# Nanobody side chains at the surface of OmpA

A tyrosine, with its broad aromatic ring, ends the target chain and forms part of a site made mostly of loops and strands. The target is the cell envelope biogenesis protein OmpA from Gammaproteobacteria, and the binder is a nanobody of 118 residues.

Target sequence: MKFQKTLLAVAMVGTLTGCTMTQNQKTAVGAGVGAVVGGVLGHQVNDKNGRYVGAVLGALAGAAIGRYMTQQQQELEKVLASSGINVTRVDDATIKLNLPESITFAVDKSNLNPAVYPSLNQIAAVLNKYPKTAVHVLGFTDSTGSDEYNMGLSQRRAQAAASYLASQGVVQGRLAVRGYGEGYPIADNGTASGRAQNRRAEIYIRAIEKGNEQAAYNPIY

Starting nanobody: QVQLVETGGGLVQAGGSLRLSCATSGFSSSDYPMGWYRQAPGKERELVASIFTSGGTHYADSVKGRFTISRDNAKNTISLEMNSLKPDDTAVYYCNIRGPIIIRNSNWGQGTQVTVSS

Computed backbone of the complex, before any changes:
């Protein structure tokens, strides 16, 4: 497939940024995101990253956010209906996708489960149709294993999902990747069912608002 | 509008007990994991206890066995029973949704001061 010209444009975006990370970029990108940090080097020019991406891919007038995100949510719900990936509207500017470990990753690994590729392809297609968003890819574990092991695993899993989306044309400047390890359980780690719910990836899609572009990249957790 | 109002703090001697209460409104607290947090002067706010939608609980190692979190869905309240209090437990205590900062940060209450004298 020939997306080299599109990827070249993304690479040109990456080359327009400085080399230092700001506090906002560290928070938005997360710890240990070297490859994604390279892809989001637009964030290195401090609070300009959201404005730079907005200038290339566009940003939304505040009044347009609700409709833009509702249309995107409806398309995501349609294409993901049988996937096991839950779509939730968090607020007017934010959509959440919940990706359980069992359908997303190979058992106990950071490699993607090939069965998730059709769903990630559909997610990428919708993201490419609605390019005026930041895309946060977050990894989580249950409480089994050490904190350090789980931080590393969750980061690698988030990176694998983000790298796949980028390979499907999602502009790297939109992607923010972070592992959270076991620090944010959504269910009881004392039960097998609760641990299964905690083992997940989350994708947060946030509208880039004109004049406030940085806010779309602020940390989710 | 989400609101969280913490009460029940005070001055207590080491070894004493307090019961904190968190009144929630503007959302269904039964739909989210909830937590009690504390912030000592000059320190980061830290999670000390969680209660999940299933009723399961989790505690920071520093308070495990001494603190008990509970939820009353009919009253829309989250409570923290604190026993065997230590001077190191001195902090402002807050409740919140255990979840995304975009929800949690805009909804912090004023907290309730707990002071444990030796």
């Amino acid at each position: 497939m020939k997306f080299q010209k599109t990827l070249l444009a993304v690479a040109m975006v990456g080359t327009l940024t400085g080399c230092t990370m700001t506090q906002n970029q560290k928070t938005a990108v997360g710890a240990g995101v070297g490859a994604v940090v390279g892809g989001v080097l637009g964030h290195q020019v401090n609070d300009k990253n959201g404005r730079y991406v907005g200038a290339v891919l566009g940003a939304l007038a505040g009044a347009a956010i609700g409709r833009y995100m509702t249309q995107q949510q409806q398309e995501l719900e349609k294409v993901l209906a049988s996937s096991g990936i839950n779509v939730t509207r968090v607020d007017d500017a934010t959509i959440k996708l919940n990706l359980p470990e069992s359908i997303t990753f190979a058992v106990d690994k950071s490699n993607l489960n090939p069965a998730v590729y059709p769903s990630l392809n559909q997610i990428a297609a919708v993201l490419n149709k609605y390019p005026k968003t930041a895309v946060h890819v977050l990894g989580f574990t249950d409480s089994t294993g050490s904190d350090e092991y789980n931080m590393g695993l969750s980061q690698r899993r988030a990176q694998a999902a983000a790298s796949y989306l980028a390979s499907q044309g999602v502009v790297q400047g939109r992607l923010a990747v972070r592992g959270y390890g076991e620090g944010y359980p959504i269910a009881d780690n004392g039960t097998a069912s609760g641990r299964a719910q905690n083992r997940r990836a989350e994708i947060y899609i946030r509208a880039i608002e004109k004049g406030n572009e940085q806010a779309a990249y602020n940390p989710i957790y | 509008q989400v609101q969280l109002v913490e009460t029940g703090g005070g001055l207590v001697q080491a070894g004493g007990s307090l019961r904190l209460s968190c009144a929630t409104s503007g959302f269904s607290s039964s739909d989210y994991p909830m937590g009690w947090y504390r912030q000592a002067p000059g320190k980061e706010r830290e999670l000390v206890a969680s209660i999940f939608t299933s009723g399961g609980t989790h505690y920071a190692d520093s308070v495990k066995g001494r603190f008990t979190i509970s939820r009353d869905n009919a009253k829309n309240t989250i409570s923290l029973e604190m026993n065997s209090l230590k001077p190191d437990d001195t902090a402002v205590y807050y409740c919140n949704i255990r979840g995304p900062i975009i929800i949690r940060n805009s909804n912090w209450g004023q907290g309730t001061q707990v002071t444990v004298s030796s």

None of these binders has been made or tested; all structures and binding effects are predictions. Each variant is built on the best design so far, called the reference, and compared with it. Swaps are always in the binder, and numbering is sequential along each chain rather than by an antibody scheme.

## G56D + I101E

What happens when acidic residues replace Gly56 in CDR2 and Ile101 in CDR3?

Result: The pair is disfavored by the calculation. Neither the starting design nor the variant can be placed reliably on the target, so contacts offer no explanation.

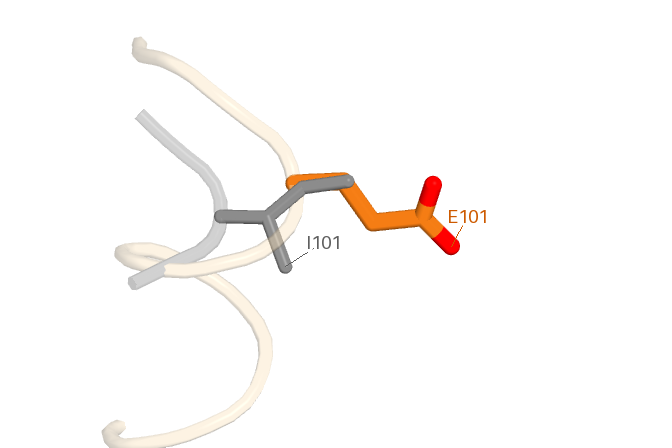
I101E, with the old side chain gray and the new one orange; target residues, blue in close-ups, are too distant to appear here. The close-ups each come from a single predicted structure, whose polar contacts are dashed; the text counts only contacts that most of the models share.

## F27G

How does the design fare without the aromatic side chain of Phe27 in CDR1?

Result: The variant comes out ahead in the prediction and becomes the reference. The nanobody now has a defined pose, although its Gly27 makes no consistent contact with the target. The benefit may be indirect, perhaps through a change in the shape of CDR1.

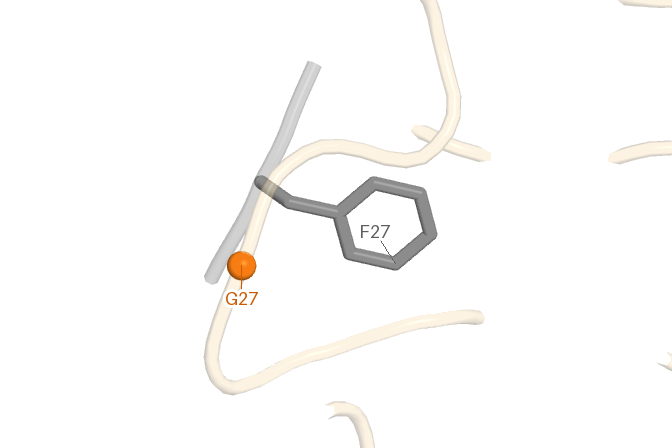
F27G, with no target residue near enough to draw.

## F52L + I101L

What does leucine do in place of both Phe52 in CDR2 and Ile101 in CDR3?

Result: These swaps are predicted to impair binding severely. In the reference, Phe52 lies against the target loop from Pro185 to Asp188. The binder's Ile101 packs against target Ile220 and Tyr221 and shares a backbone hydrogen bond with Ile220. The variant has no dependable pose, suggesting that shape matters beyond hydrophobicity at one or both positions.

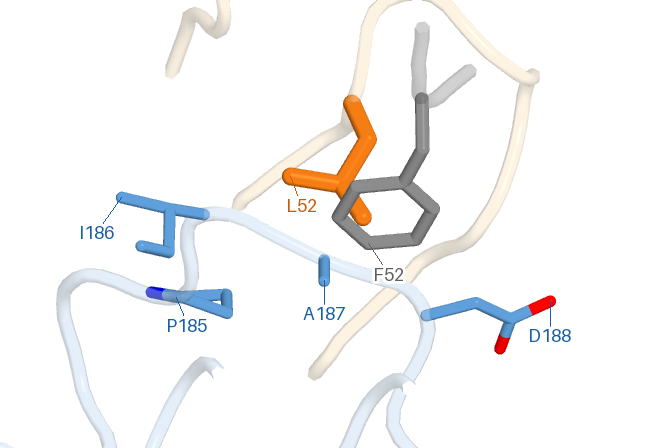
F52L beside target Pro185, Ile186, Ala187 and Asp188.

## G99F + I101K

Within CDR3, what follows when Gly99 becomes phenylalanine and Ile101 becomes lysine?

Result: The variant is predicted to bind more tightly, and both swaps are kept. Where Gly99 only grazes target Tyr221, Phe99 packs against it and target Tyr184. Lys101 retains the backbone bond to target Ile220 and the packing with Tyr221, but no longer packs against Ile220.

The pose also shifts: binder Ile102 leaves target Val90 and Thr94 for Ile220, while binder Ile103 takes up Val90. A ring that reaches the target's tyrosines is a plausible gain, though neither swap is tested alone.

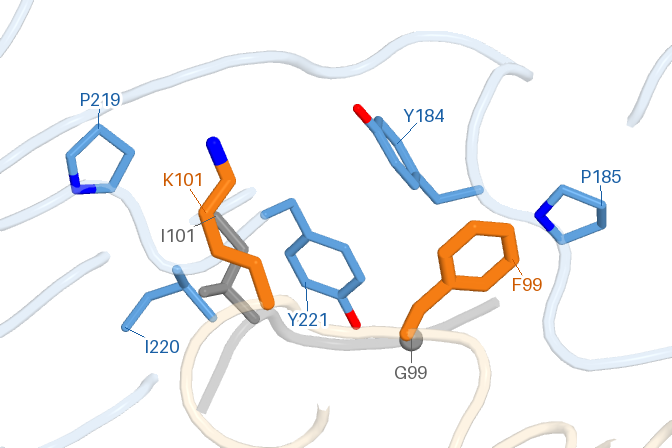
G99F + I101K with target Tyr184, Pro185, Pro219, Ile220 and Tyr221.

## Y32W

How does tryptophan compare with tyrosine at position 32 in CDR1?

Result: It underperforms in silico by a wide margin. The binder's Tyr32 rests against target Val90 and Lys96 and hydrogen-bonds to target Tyr204. With tryptophan, no convincing pose emerges. Its larger ring may not fit, and it lacks the hydroxyl that could supply that bond.

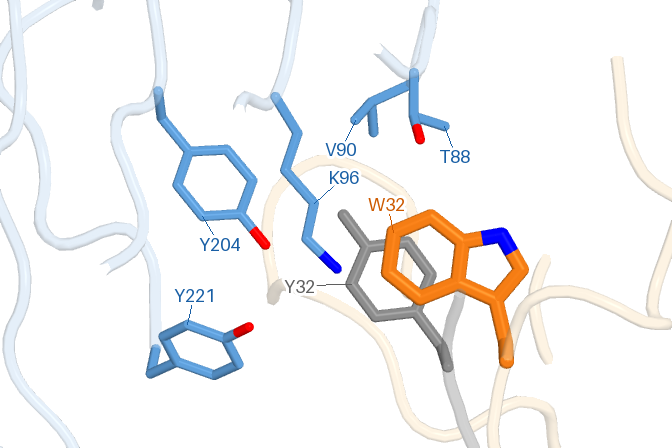
Y32W among target Thr88, Val90, Lys96, Tyr204 and Tyr221.

## S29F + T53I

What comes of making Ser29 in CDR1 and Thr53 in CDR2 hydrophobic?

Result: The calculation favors the pair, which joins the reference. Thr53 only brushes target Ile186, Ala187 and Gln197, whereas Ile53 packs against Ile186 and Gln197 and forms a backbone hydrogen bond with Ile186. Phe29 lightly touches target Val90, where serine has no stable contact, and binder Phe99 gains packing with target Pro185. The closer fit at position 53 seems the likelier contributor, but the effects are not separated.

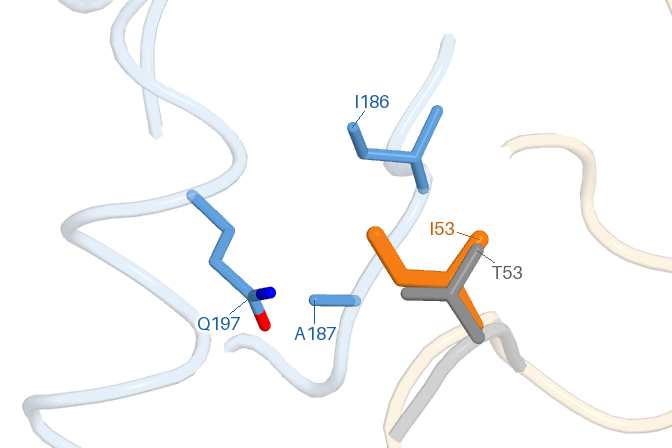
T53I with target Ile186, Ala187 and Gln197.

## S28T

What is the effect of adding a methyl group to Ser28 in CDR1?

Result: The prediction is essentially unchanged, and the reference keeps serine. Ser28 skims target Thr88 and Arg89, while Thr28 has no persistent contact. The hydrogen bond from binder Tyr32 to target Tyr204 also disappears, which suggests that this bond alone is not decisive.

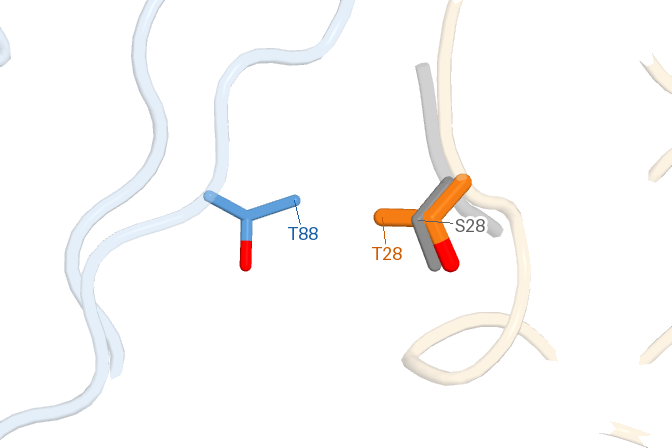
S28T near target Thr88.

## P100S

How does CDR3 respond when its Pro100 becomes a small, polar serine?

Result: The variant is predicted to bind much more weakly. Proline packs against target Ile220 and Tyr221. Serine keeps the Tyr221 contact but trades packing with Ile220 for a hydrogen bond to its backbone. That bond apparently cannot make up for proline's nonpolar ring or its restraint on the loop.

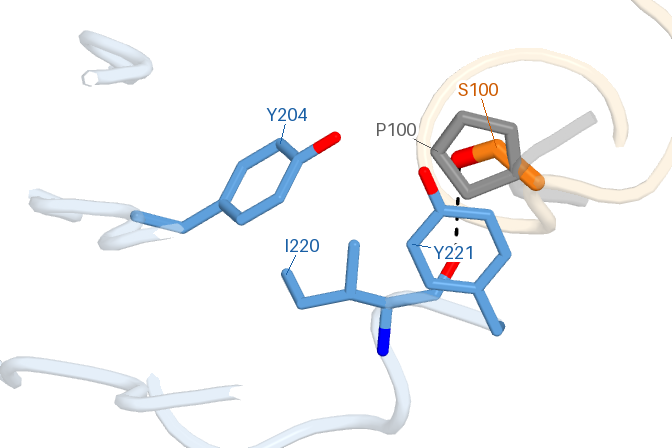
P100S with target Tyr204, Ile220 and Tyr221.

## I102D + S106K

What happens when CDR3 gains opposite charges, aspartate for Ile102 and lysine for Ser106?

Result: Together they are predicted to improve binding, and both carry forward. Ile102 packs against target Asn218 and Ile220. Asp102 keeps the Ile220 packing, adds a backbone hydrogen bond there and forms a salt bridge with target Arg206.

Ser106 has only a glancing contact with target Asp91, and Lys106 sits near the likewise positive Arg206. The new bonds may outweigh this repulsion, although neither swap is isolated.

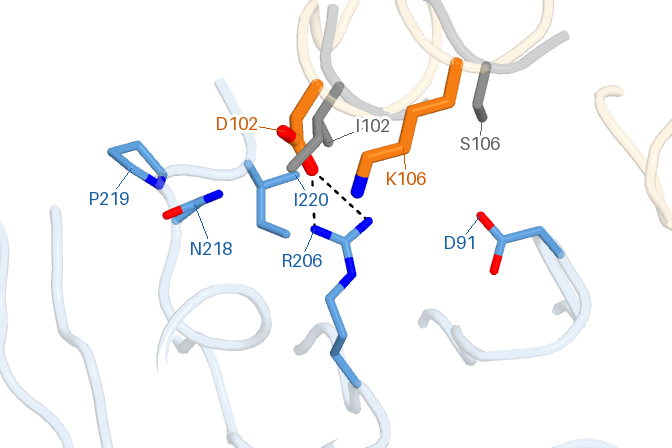
I102D + S106K with target Asp91, Arg206, Asn218, Pro219 and Ile220.

## F29P + F52S

What if Phe29 in CDR1 becomes proline and Phe52 in CDR2 becomes serine?

Result: The variant comes out far behind in the prediction, with no reliable pose. Phe29 scarcely reaches target Val90, but Phe52 covers the target loop from Pro185 to Asp188, which serine is probably too small to do. Proline could also distort CDR1, so either swap may be responsible.

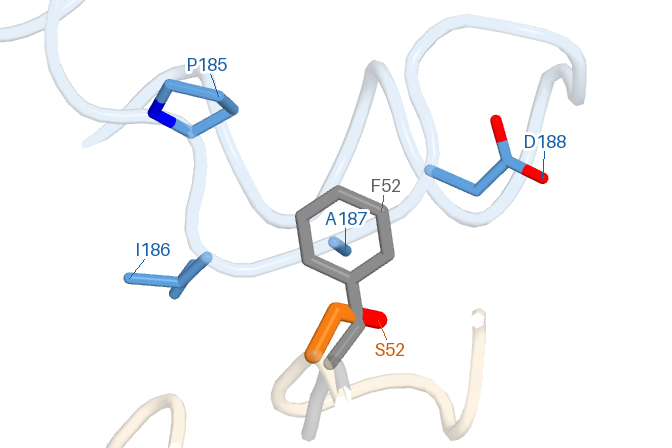
F52S beside target Pro185, Ile186, Ala187 and Asp188.

## Y32D + P100A

How do aspartate for Tyr32 in CDR1 and alanine for Pro100 in CDR3 fare together?

Result: They are strongly disfavored by the calculation. The nanobody adopts a different pose, in which Asp32 holds none of tyrosine's contacts with target Val90, Lys96 and Tyr204. Ala100 merely grazes target Lys96, in place of proline's packing with Ile220 and Tyr221. Losing either ring could plausibly unsettle the interface.

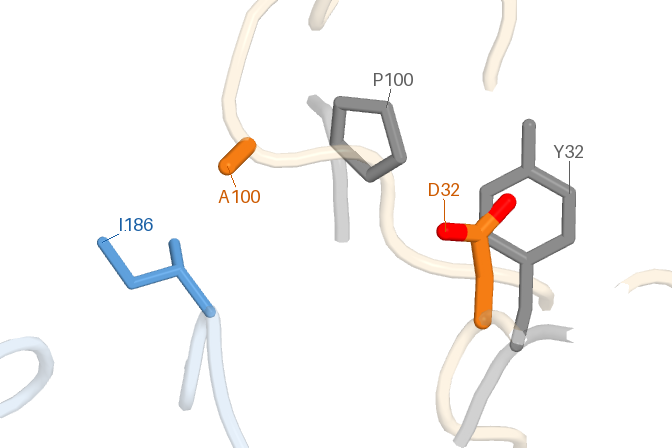
Y32D + P100A with target Ile186.

## K101I + I103L

In CDR3, what follows from returning Lys101 to isoleucine while Ile103 becomes leucine?

Result: Predicted binding is much weaker. Lys101 packs against target Tyr221 and, in this reference, hydrogen-bonds to its backbone; Ile101 only brushes target Ile220 and Tyr221. Leu103 keeps isoleucine's contact with target Val90 but loses Tyr204. Ile101 packs well in an earlier reference, so any cost it carries here probably depends on the surrounding swaps.

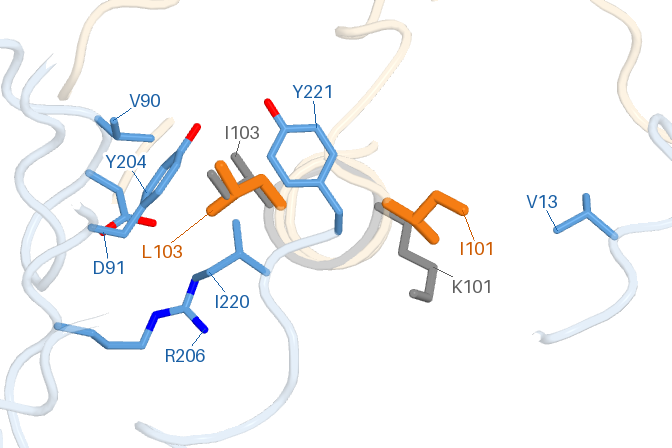
K101I + I103L with target residues including Val90, Tyr204, Ile220 and Tyr221.

## P100V

How does valine, nonpolar and similar in size, compare with Pro100 in CDR3?

Result: Valine falls far behind in the prediction. Proline's fit against target Ile220 and Tyr221 gives way to an uncertain pose. Nonpolar bulk seems insufficient, which points to the ring's shape or its hold on the backbone.

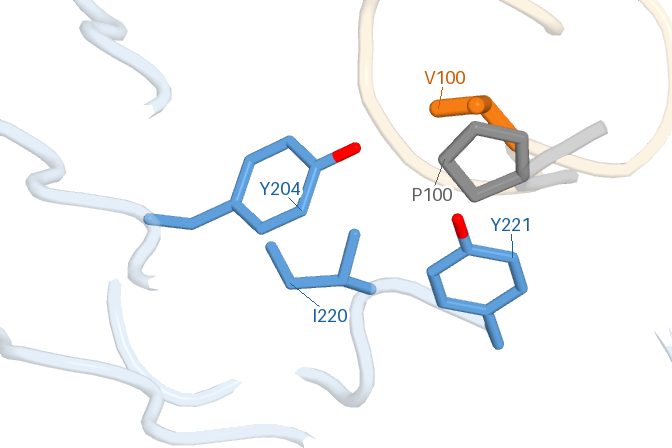
P100V with target Tyr204, Ile220 and Tyr221.

## P100K

What does a long, positively charged lysine do in place of the same Pro100?

Result: This swap is predicted to impair binding greatly. The variant cannot be placed with confidence, whereas proline sits against target Ile220 and Tyr221. Charge may contribute, but loss of the ring is what all the replacements here share.

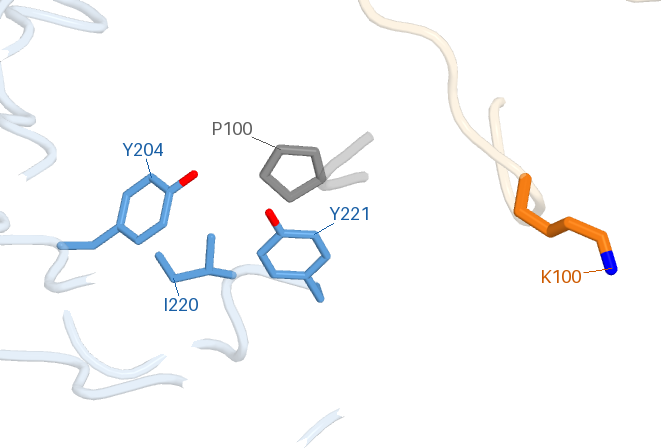
P100K with target Tyr204, Ile220 and Tyr221.

## F99M

What changes when flexible methionine replaces aromatic Phe99 in CDR3?

Result: The variant underperforms sharply in silico. Met99 still packs against target Tyr184 and Tyr221, but exchanges target Pro185 for Ile186. Elsewhere, binder Val2 loses target Asp91, and binder Lys101 loses its bond to the Tyr221 backbone. A flat, rigid ring may therefore help position other parts of the interface.

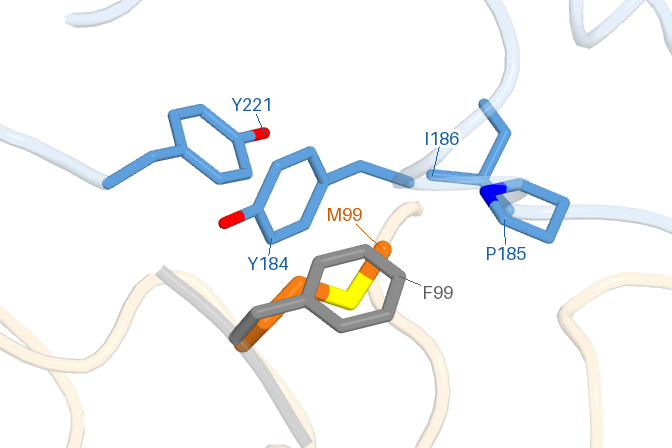
F99M with target Tyr184, Pro185, Ile186 and Tyr221.

## F27G + S29F + T53I + G99F + I101K + I102D + S106K

The best design carries these swaps. It is predicted to bind far more tightly than the starting nanobody, with a confidently modelled interface.

Final nanobody: QVQLVETGGGLVQAGGSLRLSCATSGGSFSDYPMGWYRQAPGKERELVASIFISGGTHYADSVKGRFTISRDNAKNTISLEMNSLKPDDTAVYYCNIRFPKDIRNKNWGQGTQVTVSS

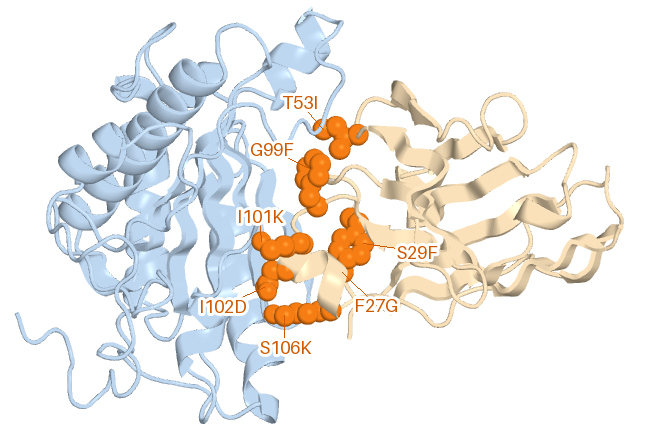
The final complex, with the target pale blue, the binder pale orange and side chains that differ from the start as orange spheres.

## What this target wants from a binder

The predictions favor a CDR3 that fits the end of the target chain. Binder Phe99 supplies an aromatic ring for target Tyr184, Pro185 and Tyr221, and binder Pro100 a rigid one for Ile220 and Tyr221. Single swaps support both choices, as well as tyrosine over tryptophan at binder position 32, against target Val90 and Lys96.

Paired swaps suggest further preferences. In CDR3, these are lysine at 101 for target Tyr221, an acid at 102 for target Arg206, and isoleucine at 103 for target Val90 and Tyr204. In CDR2, aromatic Phe52 and branched, nonpolar Ile53 suit the loop around target Ile186. Glycine is favored at binder position 27 despite having no lasting contact.

The calculations argue against replacing the binder's Pro100, and against assuming that similar side chains are interchangeable where they pack against this target.